Mutating a minibinder against a DUF4240 domain-containing protein

The target is a DUF4240 domain-containing protein from Trichosporonaceae.

Target sequence: MTVTIIPPVTKDDFWATLESAWHGIEDDGARARLVDATLPHSEREEAAQHLGSNGLIDKMLANLKALLLPYSSERLHEWDTHLERAQYDIDREDVHEALDGSDDGFLYNRGFVVACGKKYYDAVNKEPGTYGLCDFDAEEMCYFPMHLWNEKTGEYPDWPRSGISRESNSNAAGWS

Starting minibinder sequence: MIEYTEEEEEEIRELAIEAAEKLIALIKDEPEMGAAKYYAETAYDRFENGELDVEEIAGNLSTLNEFIEYVEEKKAQ

Folding the sequences together gives this model.
């Protein structure tokens, strides 16, 4: 059999693509400070504020758009599925306590955690009480592949449901 | 689940390295392709240092090929 199997987007490739979108964006070491547990919490918060207030996440999303633009619908859907899984996996009460003082913004708070990259994501996922920074959001990150498809084609995608949801409280095992 | 023989793993690794090298060469003079170039350079290093299993390498290879097709189509216009 001639193997024409196109491997799906892997979880590793999802994070590698996102990290590549940060390339060339000068952040004054802010992303590294997010995960530096030796720093006072206020300095880690100032780093997160720097990333948001100076439009650095928006610059990263512009690079990400360029990286994902060549993707077929199927591969963009696979990339979005990893994004959804990443958000789903941190949809938990302990993460909520660390990131959000209200329920309204928790999706966007988790969007910020993903947008800042794998290192911060892994730190928050594993030790949210130690690493989580409260009230930072990245709304545009949360559904970025769907917005990109709409921009490219004029229509939102009709991708099949993955079986999970990135929306807050959807991960039943994470809430009491 | 895809299982690969040792021969298939070696072939996938070789193809992935070749794809990364090809993409880097294709876009070396394209300043707007900096993120894609970084992706390819980083993937190349990770292929060589043993960081990735064969399924991850195959996924990267597929992404690299999609970039290559895109760039080649753009240059042909």
């Amino acid at each position: 059999m001639t193997v024409t199997i196109i491997p799906p987007v892997t979880k590793d490739d999802f994070w590698a693509t996102l990290e590549s979108a940060w390339h060339g964006i000068e952040d004054d070491g802010a992303r590294a400070r997010l995960v530096d547990a030796t720093l006072p919490h206020s300095e880690r918060e100032e780093a997160a504020q720097h990333l948001g207030s100076n439009g650095l996440i928006d610059k990263m999303l512009a690079n990400l758009k360029a990286l994902l633009l060549p993707y077929s619908s199927e591969r963009l859907h696979e990339w979005d599925t990893h994004l959804e899984r990443a958000q789903y996996d941190i949809d938990r009460e302990d993460v909520h306590e660390a990131l959000d003082g209200s329920d309204d913004g928790f999706l966007y708070n988790r969007g910020f955690v993903v947008a800042c990259g794998k290192k911060y994501y892994d730190a928050v996922n594993k030790e949210p009480g130690t690493y989580g920074l409260c009230d930072f959001d990245a709304e545009e990150m949360c559904y970025f592949p769907m917005h990109l498809w709409n921009e490219k084609t004029g229509e939102y995608p009709d991708w099949p449901r993955s079986g999970i949801s990135r929306e807050s409280n959807s991960n039943a095992a994470g809430w009491s | 689940m895809i299982e690969y023989t040792e021969e298939e793993e070696e072939e996938i690794r070789e193809l992935a390295i070749e794809a990364a090298e090809k993409l880097i060469a294709l876009i070396k003079d394209e300043p707007e392709m900096g993120a894609a170039k970084y992706y390819a350079e980083t993937a190349y290093d990770r292929f060589e240092n043993g960081e990735l299993d064969v399924e991850e390498i195959a996924g990267n290879l597929s992404t690299l090929n999609e970039f290559i097709e895109y760039v080649e189509e753009k240059k042909a216009q």

No experiment stands behind the structures or binding outcomes described here; all are computed predictions.

1. We begin with p.Ala35Lys, in the binder's second helix, where the alanine rests against target Leu67. The likely effect is that binding gets much weaker. The variant cannot be placed reliably on the target, so we have no new contacts to inspect. A long, charged side chain plausibly fits poorly against this leucine. The starting design remains our baseline.

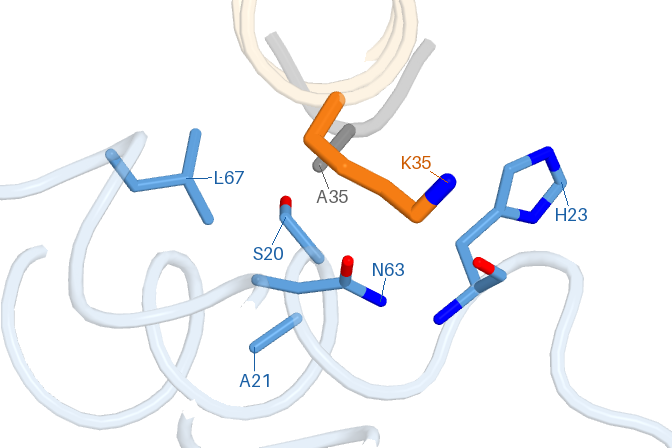
Binder p.Ala35Lys near target Ser20, His23, Asn63 and Leu67, with the old side chain gray, the new one orange and target residues blue. Only one of the repeated predictions is pictured each time, with dashes for its possible hydrogen bonds; the discussion ignores those that don't recur across predictions.

2. Next comes p.Arg46Asp + p.Glu66Val. Binder Arg46, in the second helix, forms a salt bridge with target Asp12. Binder Glu66, in the third, forms one with target Arg75 and hydrogen-bonds to the backbone of target Ser72. What happens to predicted binding is that it stays roughly put. Asp46 finds no lasting partner, while Val66 lies against target Pro70, Tyr71 and Arg75. Either the salt bridges contribute little, or the new nonpolar packing offsets their loss. We keep neither mutation.

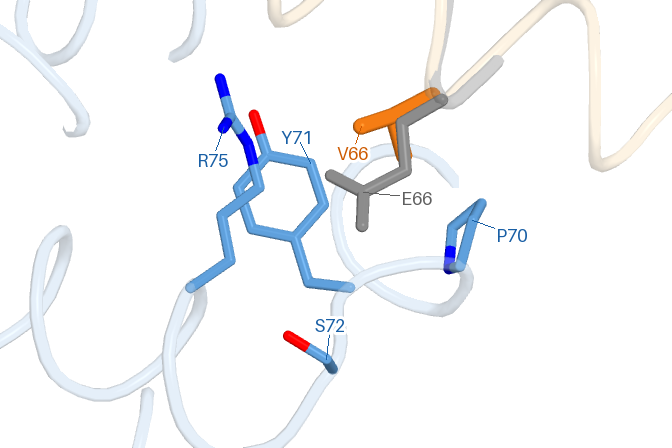
Binder p.Glu66Val beside target Pro70, Tyr71, Ser72 and Arg75.

3. With p.Tyr39Glu we replace a second-helix tyrosine that hydrogen-bonds to target Asp13 and leans on both it and Ala16. This variant's affinity is estimated to be far lower than the baseline's. No dependable arrangement of the complex emerges. Glutamate removes the ring and would bring negative charge toward an aspartate, and either could be the cause. Tyr39 stays.

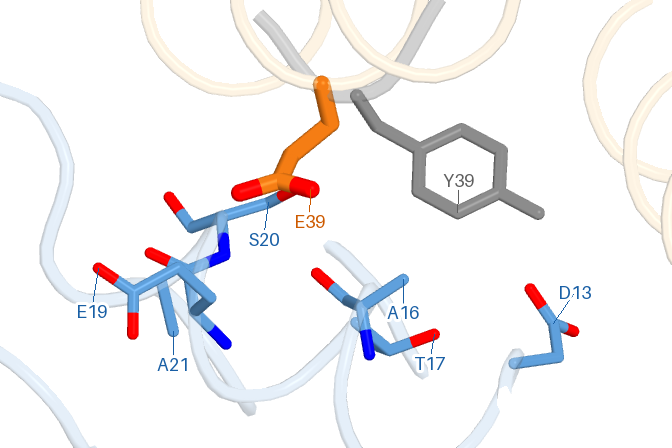
Binder p.Tyr39Glu, overlaid on the earlier design's pose, near target Asp13, Ala16, Thr17 and Ser20.

4. Now consider p.Thr63Gln, in the third helix. The threonine hydrogen-bonds to target Asp13 and Arg75 and touches target Tyr71. Under this variant, interaction with the target is predicted to be strongly disfavoured. The binder's position becomes uncertain. Glutamine can make hydrogen bonds too, so the likely difficulty is its length, in a space that suits a short hydroxyl-bearing side chain. We retain Thr63.

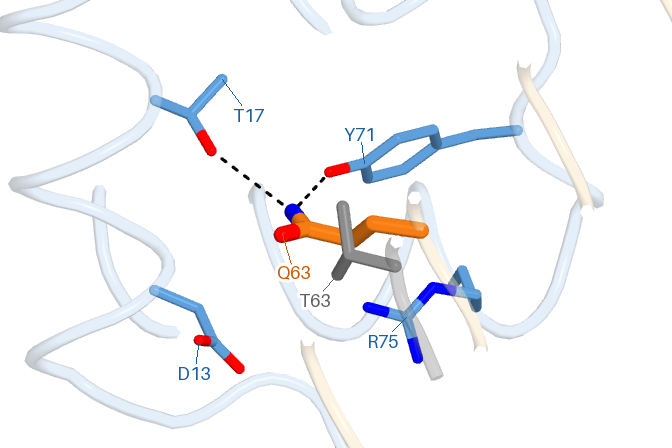
Binder p.Thr63Gln among target Asp13, Thr17, Tyr71 and Arg75.

5. In the loop at the binder's N-terminus, p.Ile2Trp changes a residue that sits against target Ile5. The variant should bind about as well as the baseline, by prediction. Tryptophan keeps that contact and extends to target Pro7 and Pro8. Why the extra coverage brings no clear gain is not evident, though a mobile chain end may profit little from it. The baseline is unchanged.

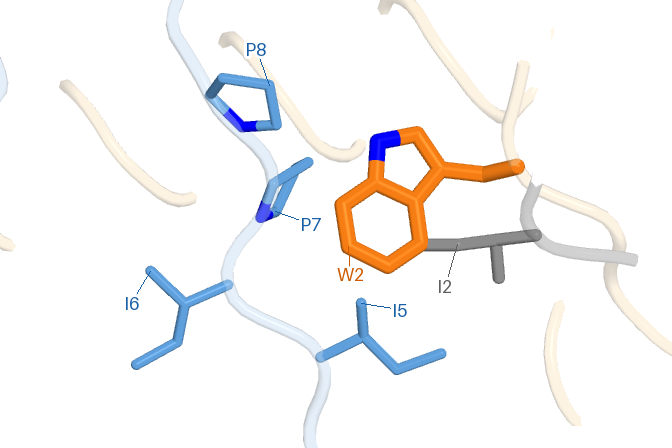
Binder p.Ile2Trp alongside target Ile5, Ile6, Pro7 and Pro8.

6. This round combines p.Ala35Val + p.Asn60His. Binder Ala35 touches target Leu67, while binder Asn60, in the third helix, only grazes target Asp12 and Asp13. The likely effect is that binding gets stronger. Val35 reaches target Asn63 as well as Leu67, and His60 hydrogen-bonds to both aspartates while resting against Asp13. Binder Tyr39 also trades its packing on target Asp13 for Ser20. A modestly larger nonpolar group by the leucine and a donor that reaches the acids both make chemical sense, but we cannot divide the credit. Both mutations enter the baseline.

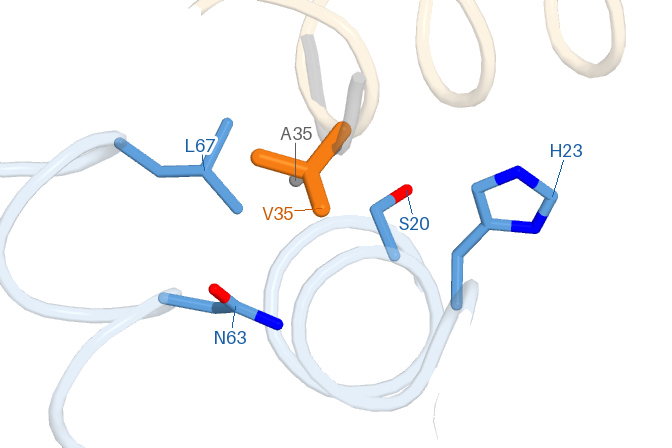
Binder p.Ala35Val near target Ser20, His23, Asn63 and Leu67.

7. Take p.Tyr38Lys, in the second helix, where the ring lies across target Ser20 and His23. What happens to predicted binding is that it goes down. Lysine keeps His23 but loses Ser20. Elsewhere, binder Val35 picks up target His23, and binder Glu11 leaves target Val3. A broad ring probably covers this stretch of target helix better than a thin, flexible chain. Tyr38 stays.

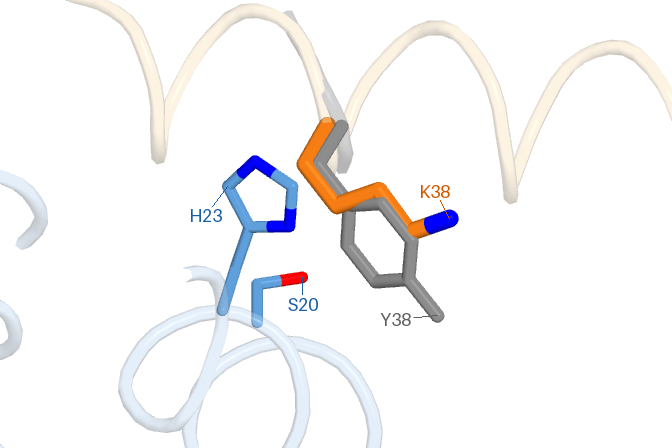
Binder p.Tyr38Lys beside target Ser20 and His23.

8. The mutation p.Leu52Tyr falls in a binder loop, where leucine makes only glancing contact with target Asp12. The variant's affinity is estimated to be much lower than the baseline's. Tyrosine has no stable contact with the target, and binder Ile2 gains one with target Pro7. These contacts do not explain the drop; an effect on the binder's own fold is one possibility. We keep Leu52.

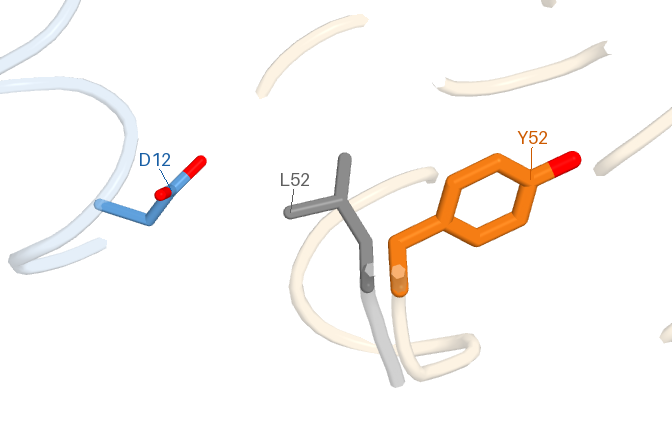
Binder p.Leu52Tyr with target Asp12.

9. We move to the third helix for p.Glu56Phe + p.Tyr70Thr. Binder Glu56 touches target Asp12 despite their shared negative charge, and binder Tyr70 rests on target Pro70. Under this variant, interaction is expected to be heavily disfavoured. There is no trustworthy model of the complex. Losing a ring against proline, or adding a bulky hydrophobe beside an acid, may outweigh any relief of repulsion, but we cannot tell which matters. Neither mutation is carried forward.

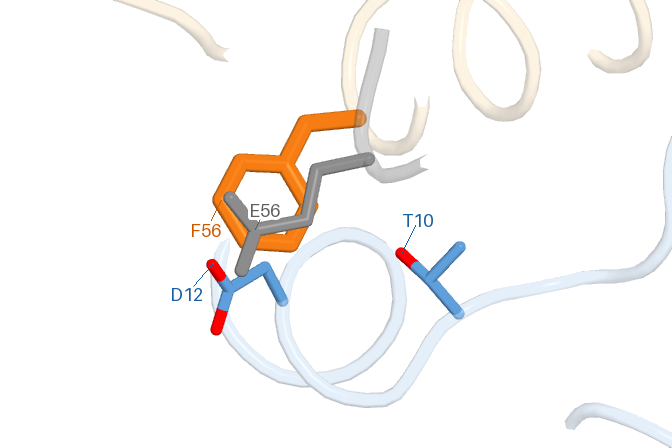
Binder p.Glu56Phe near target Thr10 and Asp12.

10. Here we have p.Tyr39Phe + p.Gly59Glu. Binder Tyr39 hydrogen-bonds to target Asp13 and covers target Ala16, Thr17 and Ser20. Binder Gly59, in the third helix, lightly brushes target Pro7, Pro8, Thr10, Asp13 and Arg75. The variant is predicted to bind far less tightly than the baseline. It settles into no convincing position. Phenylalanine lacks the hydroxyl that bonds to Asp13, and glutamate would push bulk and negative charge toward that same acid, so either could be responsible. The baseline stands.

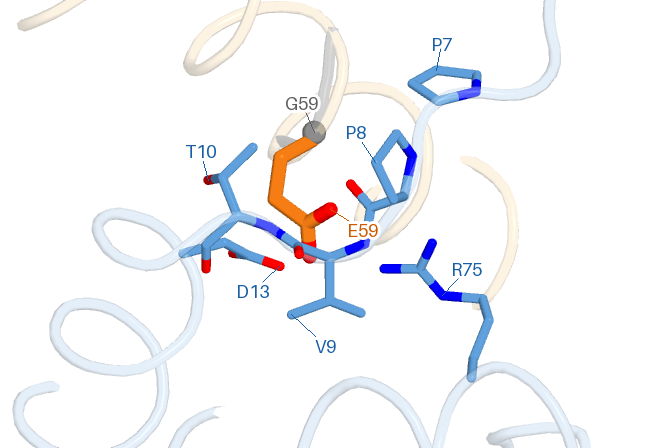
Binder p.Gly59Glu, overlaid on the earlier design's pose, near target Pro7, Thr10, Asp13 and Arg75.

11. With p.Gly59Thr + p.Ser62Asp, we change that same glycine and a serine one turn along, which hydrogen-bonds to target Arg75. The likely effect is that binding gets much weaker. Yet Thr59 meets target Val9 and Thr10, and its backbone hydrogen-bonds to Arg75. Asp62 touches target Ile6 and forms a salt bridge with Arg75. Among other shifts, binder His60 loses its bond to target Asp13. The contacts alone do not account for the outcome, though crowding by branched threonine or partial burial of aspartate might. We drop both mutations.

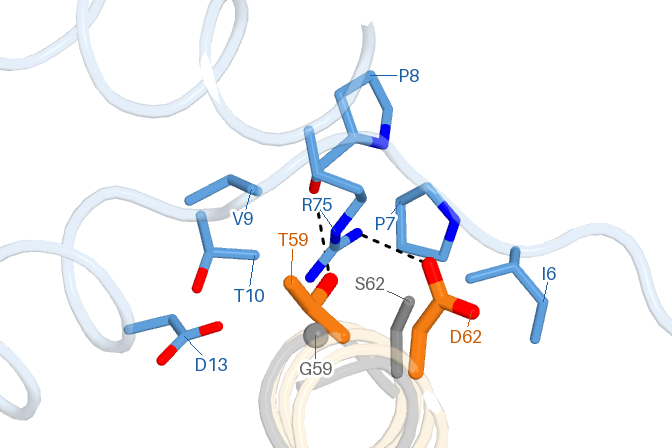
Binder p.Gly59Thr + p.Ser62Asp among target Ile6, Val9, Thr10, Asp13 and Arg75.

12. Now p.Gly59Ser comes alone, at the glycine that skims target Pro7, Pro8, Thr10, Asp13 and Arg75. What happens to predicted binding is that it goes up. Serine nestles against target Thr10 and Asp13, hydrogen-bonding to Asp13 and the Thr10 backbone, while its own backbone bonds to Arg75. A small, unbranched side chain with a hydroxyl seems to suit this polar niche. Binder His60 again loses its bond to target Asp13, so that loss alone is unlikely to explain the previous round. Ser59 joins the baseline.

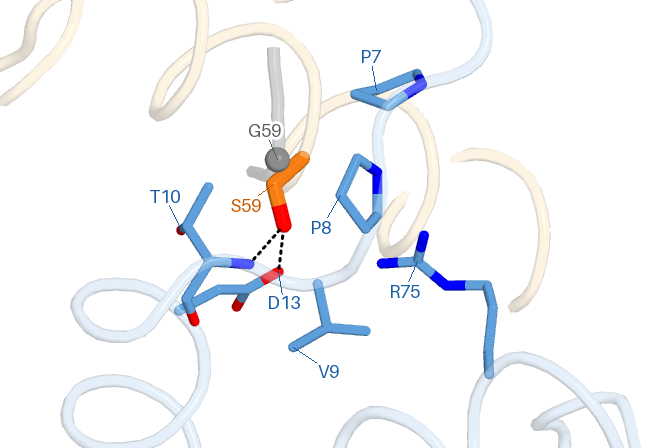
Binder p.Gly59Ser among target Pro7, Pro8, Thr10, Asp13 and Arg75.

13. Next is p.Ser62Ile. In the present baseline, this serine is only just in touch with target Pro7 and Arg75. The variant's affinity is estimated to be close to the baseline's. Isoleucine presses against target Ile6 and Arg75, and the two chains' N-terminal regions gain contacts, but binder Glu66 loses its packing against target Tyr71 and Arg75. Gains and losses may cancel. We retain Ser62.

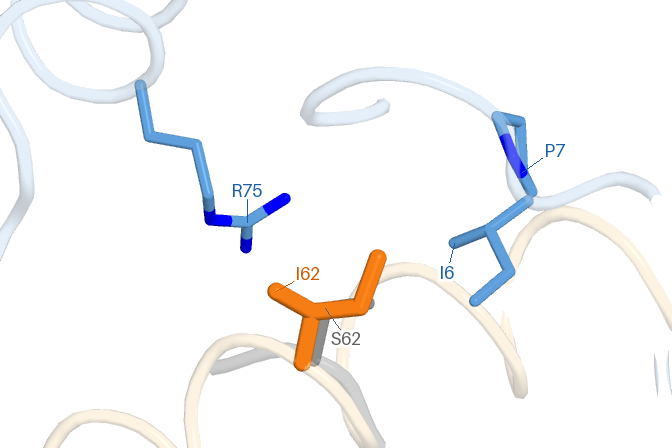
Binder p.Ser62Ile beside target Ile6, Pro7 and Arg75.

14. The mutation p.Glu56Asp shortens a binder side chain that touches target Thr10 and Asp12. Under this variant, interaction is predicted to be essentially unaffected. Aspartate hydrogen-bonds to Thr10 in place of packing against it, and remains close to the like-charged Asp12. With one contact exchanged and the charge unaltered, there is probably little net difference. Glu56 stays.

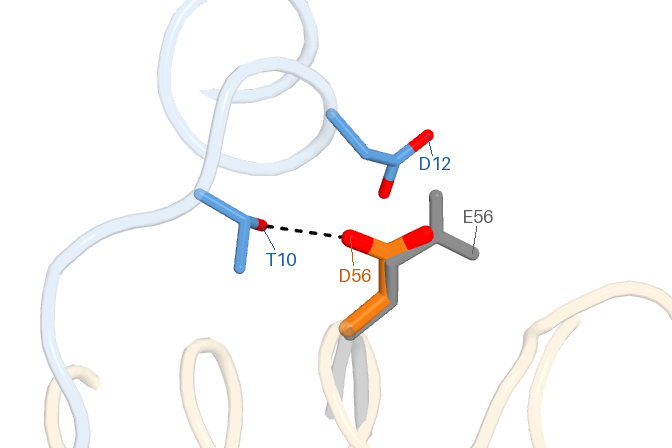
Binder p.Glu56Asp near target Thr10 and Asp12.

15. Consider p.Tyr38Leu + p.Ser62His. Binder Tyr38 spans target Ser20 and His23, while binder Ser62 grazes target Pro7 and Arg75. The variant is expected to bind much less tightly than the baseline. Leu38 keeps only His23, His62 lies against target Ile6, Pro7 and Arg75, and binder Phe67 replaces binder Glu66 against target Tyr71. The lost Ser20 contact echoes round 7 and casts suspicion on removing the ring, but histidine may contribute too. We keep neither mutation.

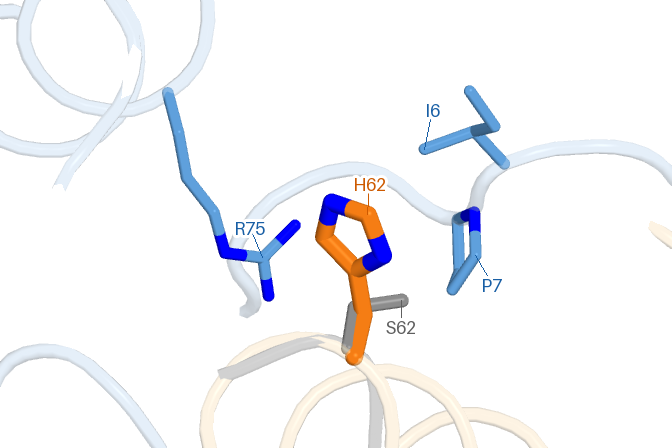
Binder p.Ser62His beside target Ile6, Pro7 and Arg75.

The best design overall is the baseline from round 12, carrying p.Ala35Val + p.Gly59Ser + p.Asn60His. It is predicted to bind far better than the starting design, and its interface is modelled with confidence.

Final sequence: MIEYTEEEEEEIRELAIEAAEKLIALIKDEPEMGVAKYYAETAYDRFENGELDVEEIASHLSTLNEFIEYVEEKKAQ

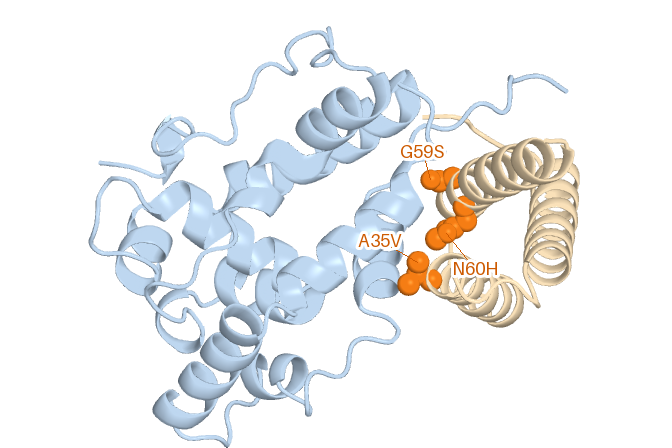
The whole final complex, with the target pale blue, the binder pale orange and the side chains that differ from the start as orange spheres.

So what does this target want from a binder? At the polar patch formed by target Thr10, Asp12, Asp13 and Arg75, the predictions favour hydrogen-bonding groups of closely matched size. The binder's third helix supplies small hydroxyls at Ser59 and Thr63, together with His60. Along the second helix, they favour tyrosines at 38 and 39, lying over the target surface from Ala16 to His23, and a compact nonpolar residue at 35 against target Leu67. Ser59 earns its place alone, whereas Val35 and His60 are supported only as a pair. Binder Phe67 and Tyr70 add aromatic cover around target Pro70, though neither is tested individually.

The predictions argue against lysine at binder positions 35 and 38, glutamate at 39, glutamine at 63 and tyrosine at loop position 52. Anything larger than serine at 59 is suspect, although that evidence comes from paired mutations. There is more latitude for binder Trp2, Asp56, Ile62 or the Asp46 and Val66 pair, none of which clearly shifts predicted binding. Extra contacts and salt bridges are no guarantee here: the predictions favour keeping the aromatic rings and making modest additions that fit the local chemistry.